# A nanobody against the helical face of an immunity protein

A helical surface that mixes hydrocarbon with charge poses two problems at once. A binder must fit the nonpolar side chains closely enough to displace water, while offering partners to any polar groups it covers. The target here, an immunity protein from Enterobacterales, presented such a surface to a nanobody. All structures and outcomes described here were computed, not measured.

Target sequence: MINFKEMIERESVENILLYLAPLRSFPDIDNMFVRYKFEIIEKGLLYPAYANLLKGGMFIEDEKGHTRKGPNWKEPEFVTKKKYGIE

Starting nanobody: QVQLVESGGGLVQAGGSLRLSCTASGYKFGLKLMAWYRQAPGKERELVAAIGIGGGENYADSVKGRFTISRDNTKNTVSLQMDSLKPEDTAVYYCNALQGNRENFSTASFWGQGTQVTVSS

The two are predicted to dock like this:
């Protein structure tokens, strides 16, 4: 089982988005931050981080607005190292 | 312009209950967060409880188990049920909302004028 609490508490917003934005809706990601690292939501840091990744080509959006991996997307190290119960 | 109107404050004896309500109007986009903050005299404003559009909740440690936040996304109304009130809960309670602009990836924060809660011993 993935330990989202530890992941959200310990990893950068950008690295969490690289892992989660292709897999989860923004309301789901927002809720994880509300629960586990509220200051990111309170300070409005999630959207700017996503926008920077999108502008940098790490993400593209499909015709329905869903996030897909972009041409510059790279797996974050915590995923490669299988931290927090990631397979 | 987003406007927030609080209601439900007042004077209550210790051990009693109050329910605060806040309704948002004037929003262009869904409110990604609604929250209650409070400020007692001589203290900094602090988070009491927050609830995201998808239902994720966060509570200050001092109110866990006594306060319950809820929201109606169709009316953009947030409520705070406050049970087992203590004198240290005495403060002005402020409704807060965050509107996310999906077009430019910005967020804006809006505040109500506050409602006084006084808990007598």
């Amino acid at each position: 089982m993935i330990n989202f609490k530890e992941m959200i508490e310990r990893e950068s917003v950008e690295n969490i988005l690289l892992y989660l934005a292709p897999l989860r809706s923004f309301p789901d990601i927002d809720n994880m931050f509300v629960r586990y690292k509220f200051e990111i939501i309170e300070k409005g840091l999630l959207y700017p981080a996503y926008a920077n990744l999108l502008k940098g080509g790490m993400f593209i959006e499909d015709e329905k607005g869903h996030t897909r991996k972009g041409p510059n997307w790279k797996e974050p190290e915590f995923v490669t190292k299988k931290k927090y119960g990631i397979e | 312009q987003v406007q927030l109107v609080e209601s439900g404050g007042g004077l209550v004896q210790a051990g009693g209950s109050l329910r605060l309500s806040c309704t948002a109007s004037g929003y262009k986009f869904g409110l990604k967060l609604m929250a209650w903050y409070r400020q007692a005299p001589g203290k900094e404003r602090e988070l009491v409880a927050a609830i995201g559009i998808g239902g994720g909740e966060n509570y200050a440690d001092s109110v866990k188990g006594r306060f319950t936040i809820s929201r109606d996304n169709t009316k953009n109304t947030v409520s705070l049920q406050m049970d087992s009130l203590k004198p240290e809960d005495t403060a002005v309670y402020y409704c807060n909302a965050l509107q996310g602009n999906r077009e430019n990836f910005s967020t804006a924060s809006f505040w109500g004028q506050g409602t006084q809660v006084t808990v007598s011993s």

Numbering runs sequentially along each chain rather than by an antibody scheme. The target's Val34, Phe38 and Ile41 formed a hydrophobic patch, flanked by Asp30, Asn31, Arg35 and Glu42, while its Tyr47, Tyr50, Ala51 and Leu54 offered another largely nonpolar surface. The nanobody met these with its three binding loops, CDR1 to CDR3, and part of its framework. Each variant was made from the best design so far, called the current lead, and compared with it.

## The CDR3 margin and the CDR2 glycines

The swap N101V replaced a CDR3 asparagine that only brushed the target's Tyr47. Carrying it, the binder was predicted to attach less firmly, so the starting design remained the current lead. Valine found no lasting partner. The binder's Asn58 gained contact with target Phe38, but its Lys32 lost a salt bridge to target Asp30, and its Phe105 left target Tyr50 and Leu54. The asparagine may have helped shape the loop.

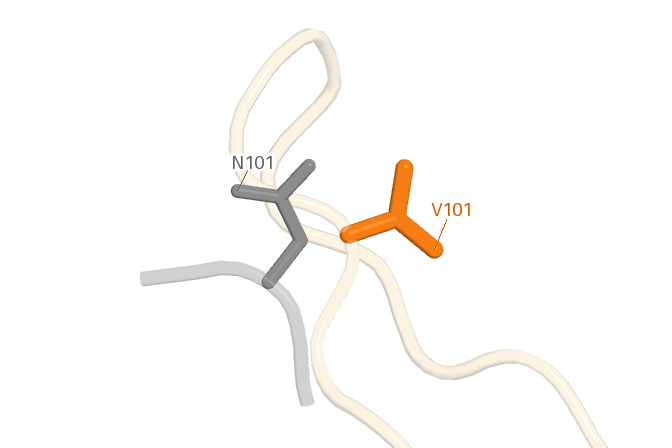
N101V, with the old binder laid onto the new pose and no target residue near enough to draw; close-ups show the old side chain gray, the new one orange and target residues blue. Dashes in these pictures mark polar contacts in a single prediction; the discussion ignores those that don't recur across predictions.

G56H put histidine in place of a CDR2 glycine whose backbone hydrogen-bonded to the target's Asn31. The model indicated a greatly weakened interface, and the swap was dropped. No reliable bound arrangement emerged, so there were no new contacts to interpret. Glycine takes little room and allows unusual backbone angles, and either property could have mattered.

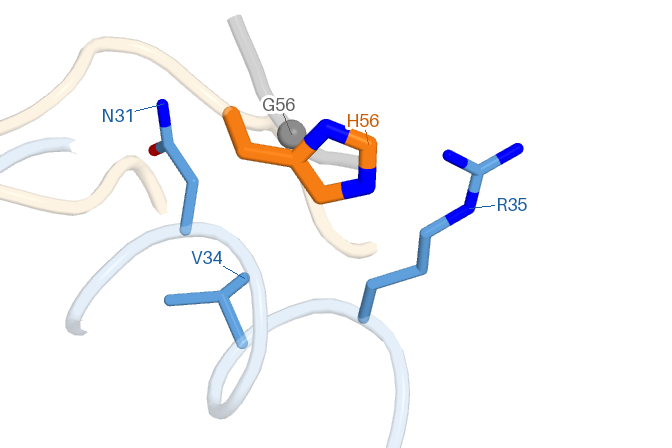
G56H beside target Asn31, Val34 and Arg35.

G56S gave that same glycine, next to target Asn31, a small polar side chain. With it, the binder was expected to bind worse, and glycine stayed. Serine hydrogen-bonded to the target's Arg35 and Asn31 backbone and rested against Asn31 and Val34. Binder Arg102 also reached target Tyr47, while binder Thr107 left target Gly44. The added contacts did not explain the decline; a cost in backbone strain may have outweighed them.

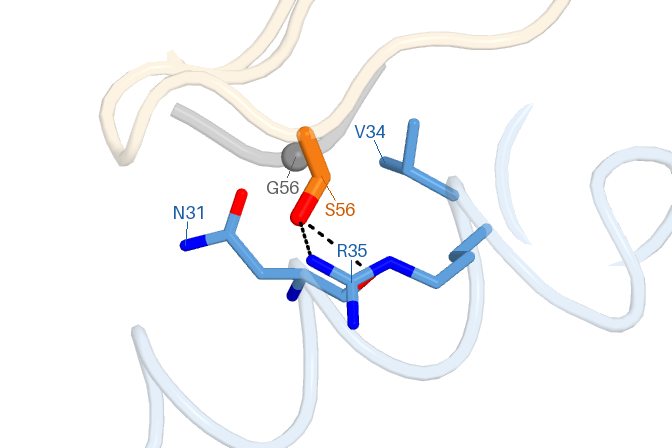
G56S with target Asn31, Val34 and Arg35.

## The hydrophobic patch and the Tyr47 helix

L33Y exchanged a CDR1 leucine, which lay across the target's Val34, Phe38 and Ile41, for tyrosine. Predicted binding strength was far lower than for the current lead, which stood. The variant could not be placed on the target with confidence. A long, rigid phenol probably did not fit the space over this patch.

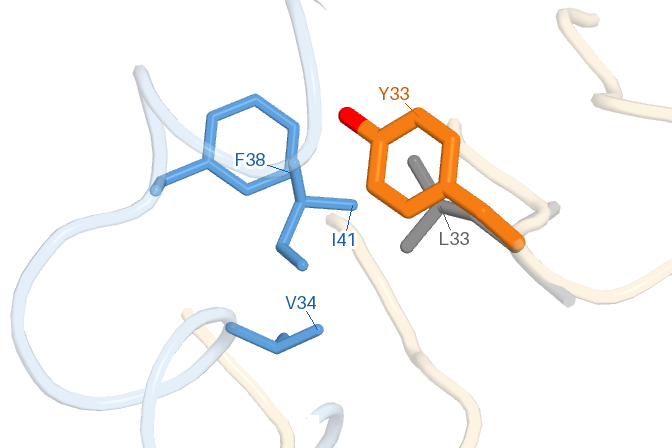
L33Y, laid onto the earlier design's pose, with target Val34, Phe38 and Ile41.

L98F put phenylalanine where a CDR3 leucine had rested against target Ile41. Once the swap was made, the modelled interaction was severely undermined, and leucine was retained. No dependable binding geometry was found. Since both residues are hydrophobic, size or shape was the likelier difficulty.

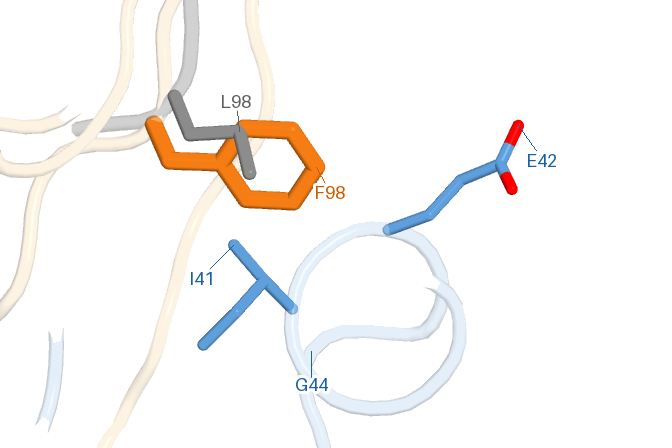
L98F near target Ile41, Glu42 and Gly44.

F105L removed the CDR3 ring that covered the target's Tyr47, Tyr50, Ala51 and Leu54. Bearing leucine, the binder was predicted to hold less firmly, and the variant was set aside. Leucine reached only Tyr47 and Ala51 of that group. Binder Lys32 newly touched target Tyr47, and binder Arg102 met target Phe26 and hydrogen-bonded to Tyr50, but these gains apparently could not replace the broad face of the ring.

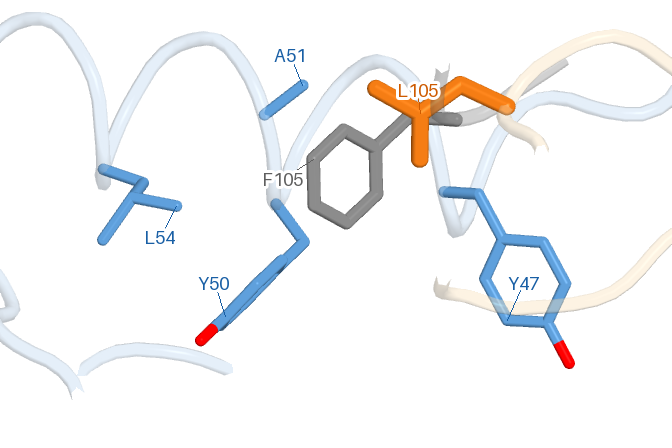
F105L against target Tyr47, Tyr50, Ala51 and Leu54.

T107S took the methyl group from a CDR3 threonine that sat against target Gly44. According to the model, this weakened the interface, so threonine stayed. Serine only grazed Gly44, although binder Lys32 gained contact with target Tyr47. A glycine leaves the target's backbone exposed, and the smaller side chain probably covered it less well.

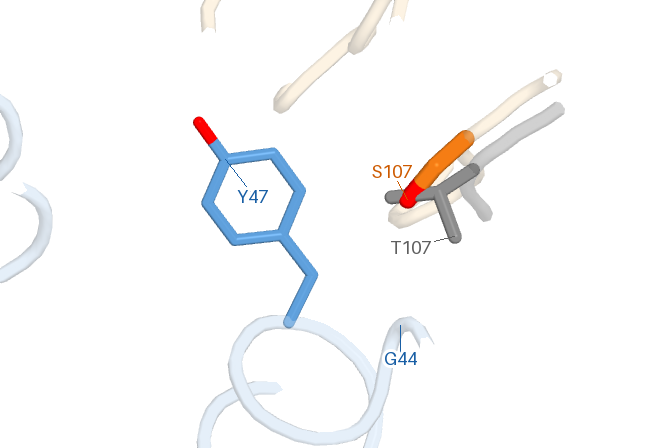
T107S beside target Gly44 and Tyr47.

## CDR2 and CDR1 along the Asn31 helix

A50L enlarged a CDR2 alanine whose methyl group met the target's Phe38. Given leucine, the binder was expected to bind far worse, and the swap was discarded. The prediction settled on no trustworthy complex. Alanine may already have filled the available gap, leaving a longer side chain to push the surfaces apart.

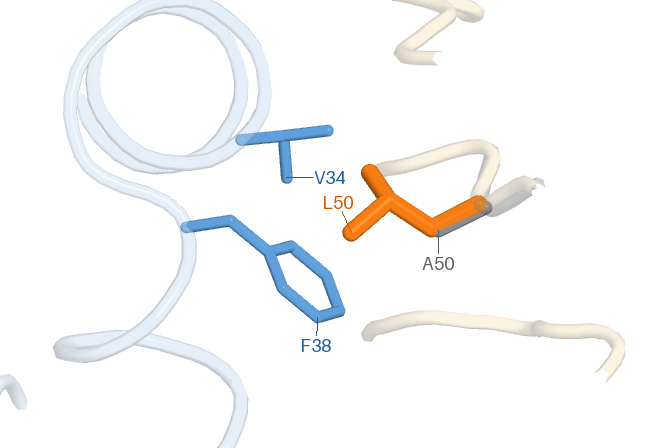
A50L, superimposed on the earlier design's pose, with target Val34 and Phe38.

G56I replaced the glycine whose backbone bonded to target Asn31 with a branched hydrocarbon. Computed binding strength fell far below that of the current lead, which was kept. There was no convincing bound structure to inspect. Isoleucine branches right beside the backbone, so it could have both crowded the site and restricted the loop.

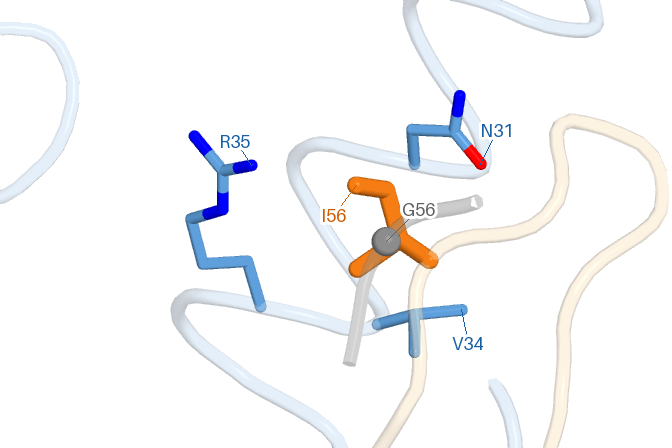
G56I near target Asn31, Val34 and Arg35.

G52A added a methyl group to another CDR2 glycine, which had only skimmed the target's Asn31 and Val34. Once it was made, the predicted interaction was strengthened, and this variant became the current lead. Alanine nestled against both residues, while binder Arg102 gained contact with target Phe26 and Tyr47. The methyl probably filled a small cavity. Glycines in the same loop thus needed to be judged individually.

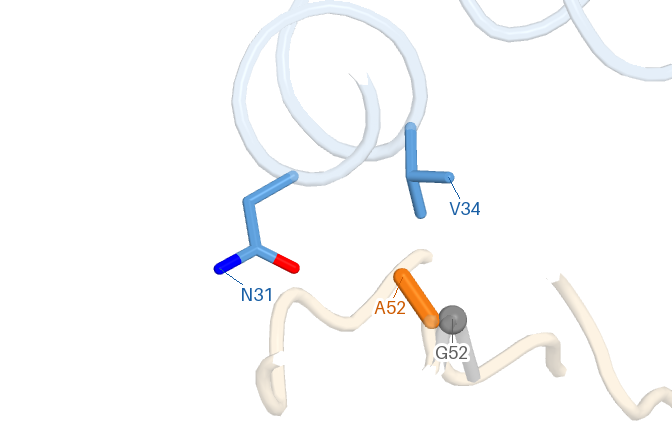
G52A beside target Asn31 and Val34.

K32Y substituted tyrosine for the CDR1 lysine that formed a salt bridge with target Asp30. Carrying this swap, the binder was predicted to attach less firmly, so lysine remained. Tyrosine hardly reached Asp30; binder Arg102 also lost target Phe26, and binder Phe105 lost target Tyr50. A neutral ring cannot balance a carboxylate's charge, which likely accounted for part of the loss.

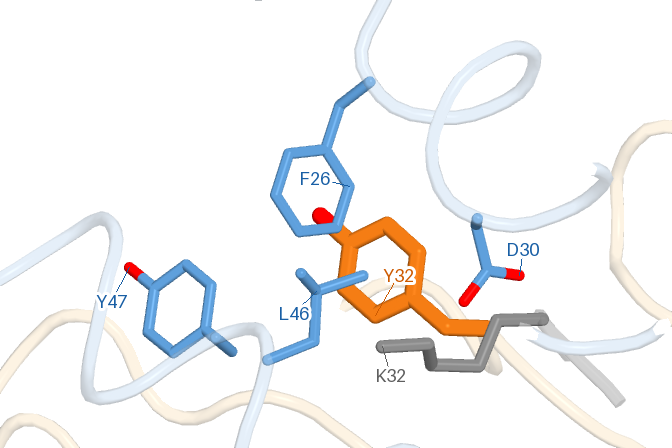
K32Y among target Phe26, Asp30, Leu46 and Tyr47.

G56F, now with Ala52 in the binder, placed an aromatic ring on the glycine that bonded to target Asn31. The model showed a much weaker interface, and the current lead was unchanged. The variant's position on the target was uncertain. Histidine, isoleucine and phenylalanine differ chemically, yet all cost more than serine had, suggesting that this position needed glycine's flexibility and penalized bulk further.

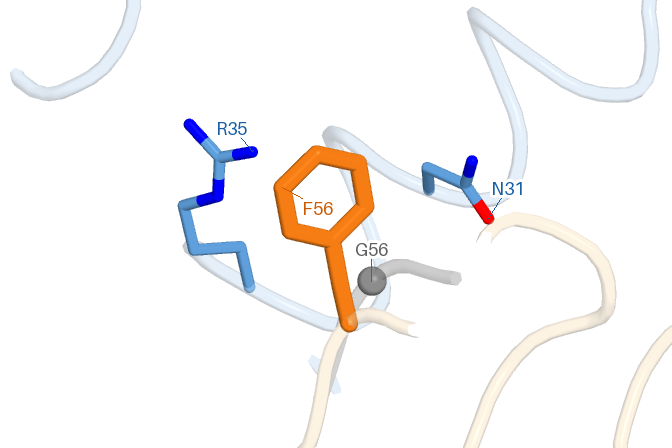
G56F with target Asn31 and Arg35.

G54D introduced aspartate at a nearby CDR2 glycine whose backbone also hydrogen-bonded to target Asn31. With this swap, the binder was expected to bind much worse, and it was not kept. No reliable complex was obtained. Lost backbone freedom or repulsion from the target's Asp30 could have been responsible, but a single variant could not separate them.

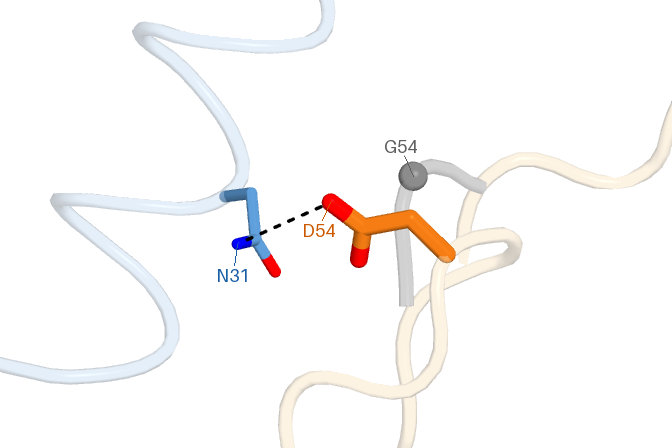
G54D beside target Asn31.

L33V shortened the CDR1 leucine spanning the target's Val34, Phe38 and Ile41. Predicted binding strength was higher than for the current lead, so Val33 was carried forward with Ala52. Valine touched target Val34 and Ile41 but not Phe38. Binder Asn58 gained a hydrogen bond to the backbone of target Arg35, while binder Gly55 lost a backbone bond to target Asn31 and binder Thr107 eased away from target Gly44. These contacts offered no clear explanation. Taken with the tyrosine result, the gain suggested that a compact side chain let the surfaces seat more comfortably.

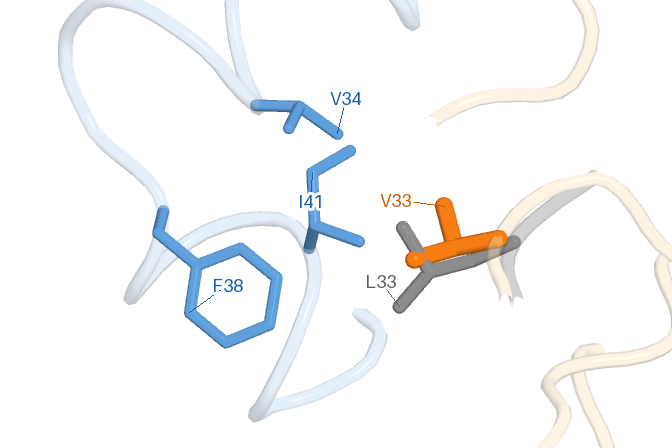
L33V over target Val34, Phe38 and Ile41.

## CDR3 around the target's Tyr47 and Gly44

S106L changed a CDR3 serine in glancing contact with target Tyr47 to leucine. Once it was in place, the modelled interaction was undermined, and serine was retained. Leucine made no consistent contact, and its neighbor Phe105 lost target Tyr47, although binder Arg102 gained hydrogen bonds to the target's Thr67 and Gly65 backbone. The swap seemingly disturbed the adjacent ring without burying its own hydrocarbon against the target.

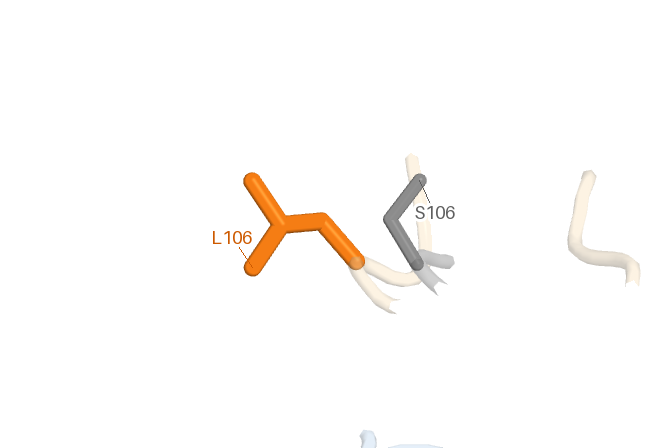
S106L, with no target residue close enough to be drawn.

G100K placed lysine at a CDR3 glycine that also lay just within reach of target Tyr47. Carrying it, the binder was predicted to grip less firmly, and the current lead stood. Lysine leaned on Tyr47, and binder Gly55 regained its bond to target Asn31. However, binder Arg102 lost target Phe26, and binder Phe105 lost target Tyr50. The new side chain may have displaced more useful parts of its own loop.

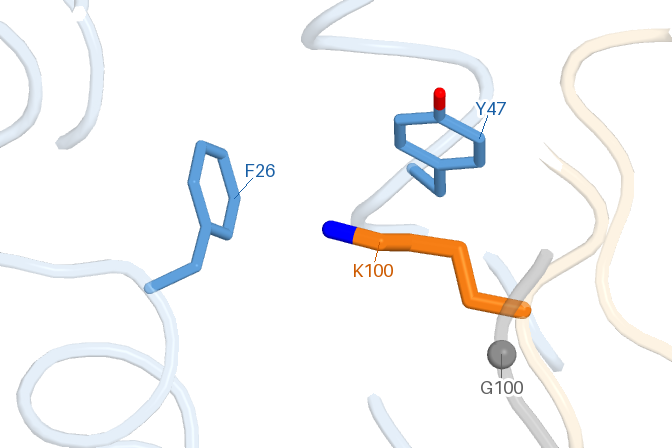
G100K near target Phe26 and Tyr47.

F105Y added a hydroxyl to the ring lying on the target's Tyr47, Tyr50, Ala51 and Leu54. The model left the interface about as strong as before, and phenylalanine stayed. Tyrosine kept all but Tyr47 and hydrogen-bonded to target Glu61, while binder Thr107 took up contact with target Tyr47. The new bond perhaps only repaid the cost of stripping water from its polar partners. Alongside the leucine result, this pointed to the ring as the important feature.

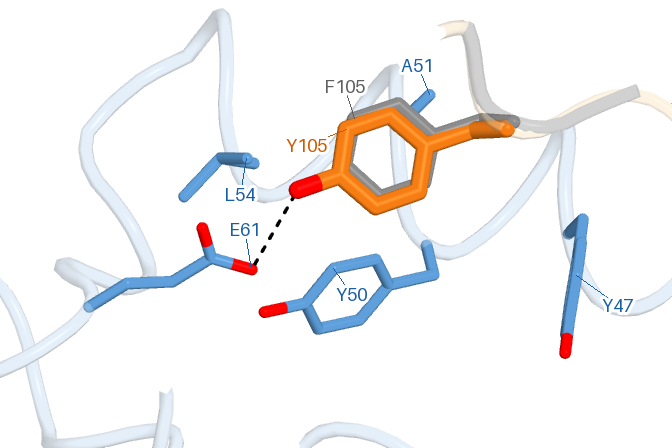
F105Y with target Tyr47, Tyr50, Ala51, Leu54 and Glu61.

T107Q lengthened the CDR3 threonine, which by now only brushed the target's Gly44 and Tyr47. Given glutamine, the binder was expected to bind better, and the variant became the current lead. Glutamine hydrogen-bonded to the backbone of target Ile41. Binder Gly55 recovered its bond to target Asn31, while binder Val33 lost contact with Ile41. The longer amide probably reached a backbone group that threonine and serine were too short to use.

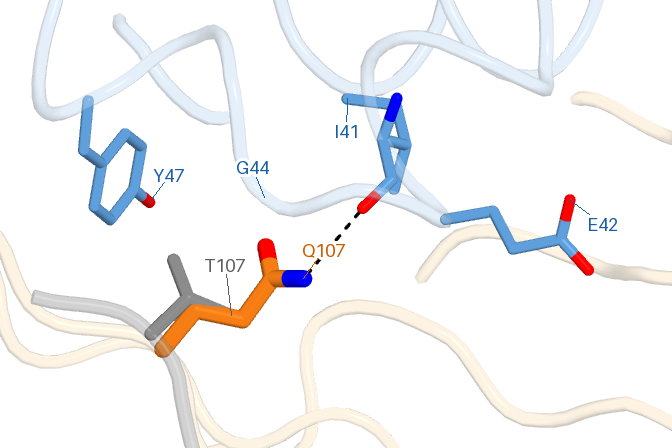
T107Q beside target Ile41, Glu42, Gly44 and Tyr47.

## The whole interface

The best design combined G52A, L33V and T107Q. It was predicted to bind far better than the starting nanobody, and its interface was modelled with confidence.

Final nanobody: QVQLVESGGGLVQAGGSLRLSCTASGYKFGLKVMAWYRQAPGKERELVAAIAIGGGENYADSVKGRFTISRDNTKNTVSLQMDSLKPEDTAVYYCNALQGNRENFSQASFWGQGTQVTVSS

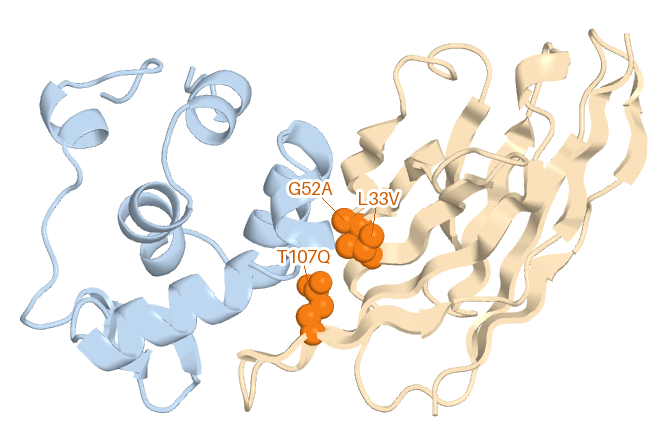
The final complex, with the target pale blue, the binder pale orange and side chains that differ from the start as orange spheres.

Over the target's Val34, Phe38 and Ile41, the predictions favored compact aliphatic side chains. In the final model, the binder's Val33 had shifted its contact to Phe38, joining binder Leu47 and Ala50, while binder Ala52 met target Asn31 and Val34, and binder Leu98 met target Ile41. The target's Tyr47 helix instead favored an aromatic ring at binder position 105, either phenylalanine or tyrosine.

Around these patches, the predictions favored matched polar partners: binder Lys32 for target Asp30, a glycine-rich CDR2 backbone for target Asn31, and binder Gln107 for the backbone of target Ile41. The final model also paired binder Tyr37 with target Glu42, binder Asn58 with the target's backbone at Val34 and Arg35, and binder Arg102 with target Glu61 in a salt bridge, though none of those binder positions was varied.

The predictions argued against added bulk at binder positions 33, 50 and 98, aspartate at 54, and every replacement tried at 56. They also disfavored lysine at 100 and the hydrophobic swaps at 101 and 106, each of which loosened the ring at 105. Overall, they favored a close fit of small side chains at the center, with longer polar ones reaching for partners at the edge.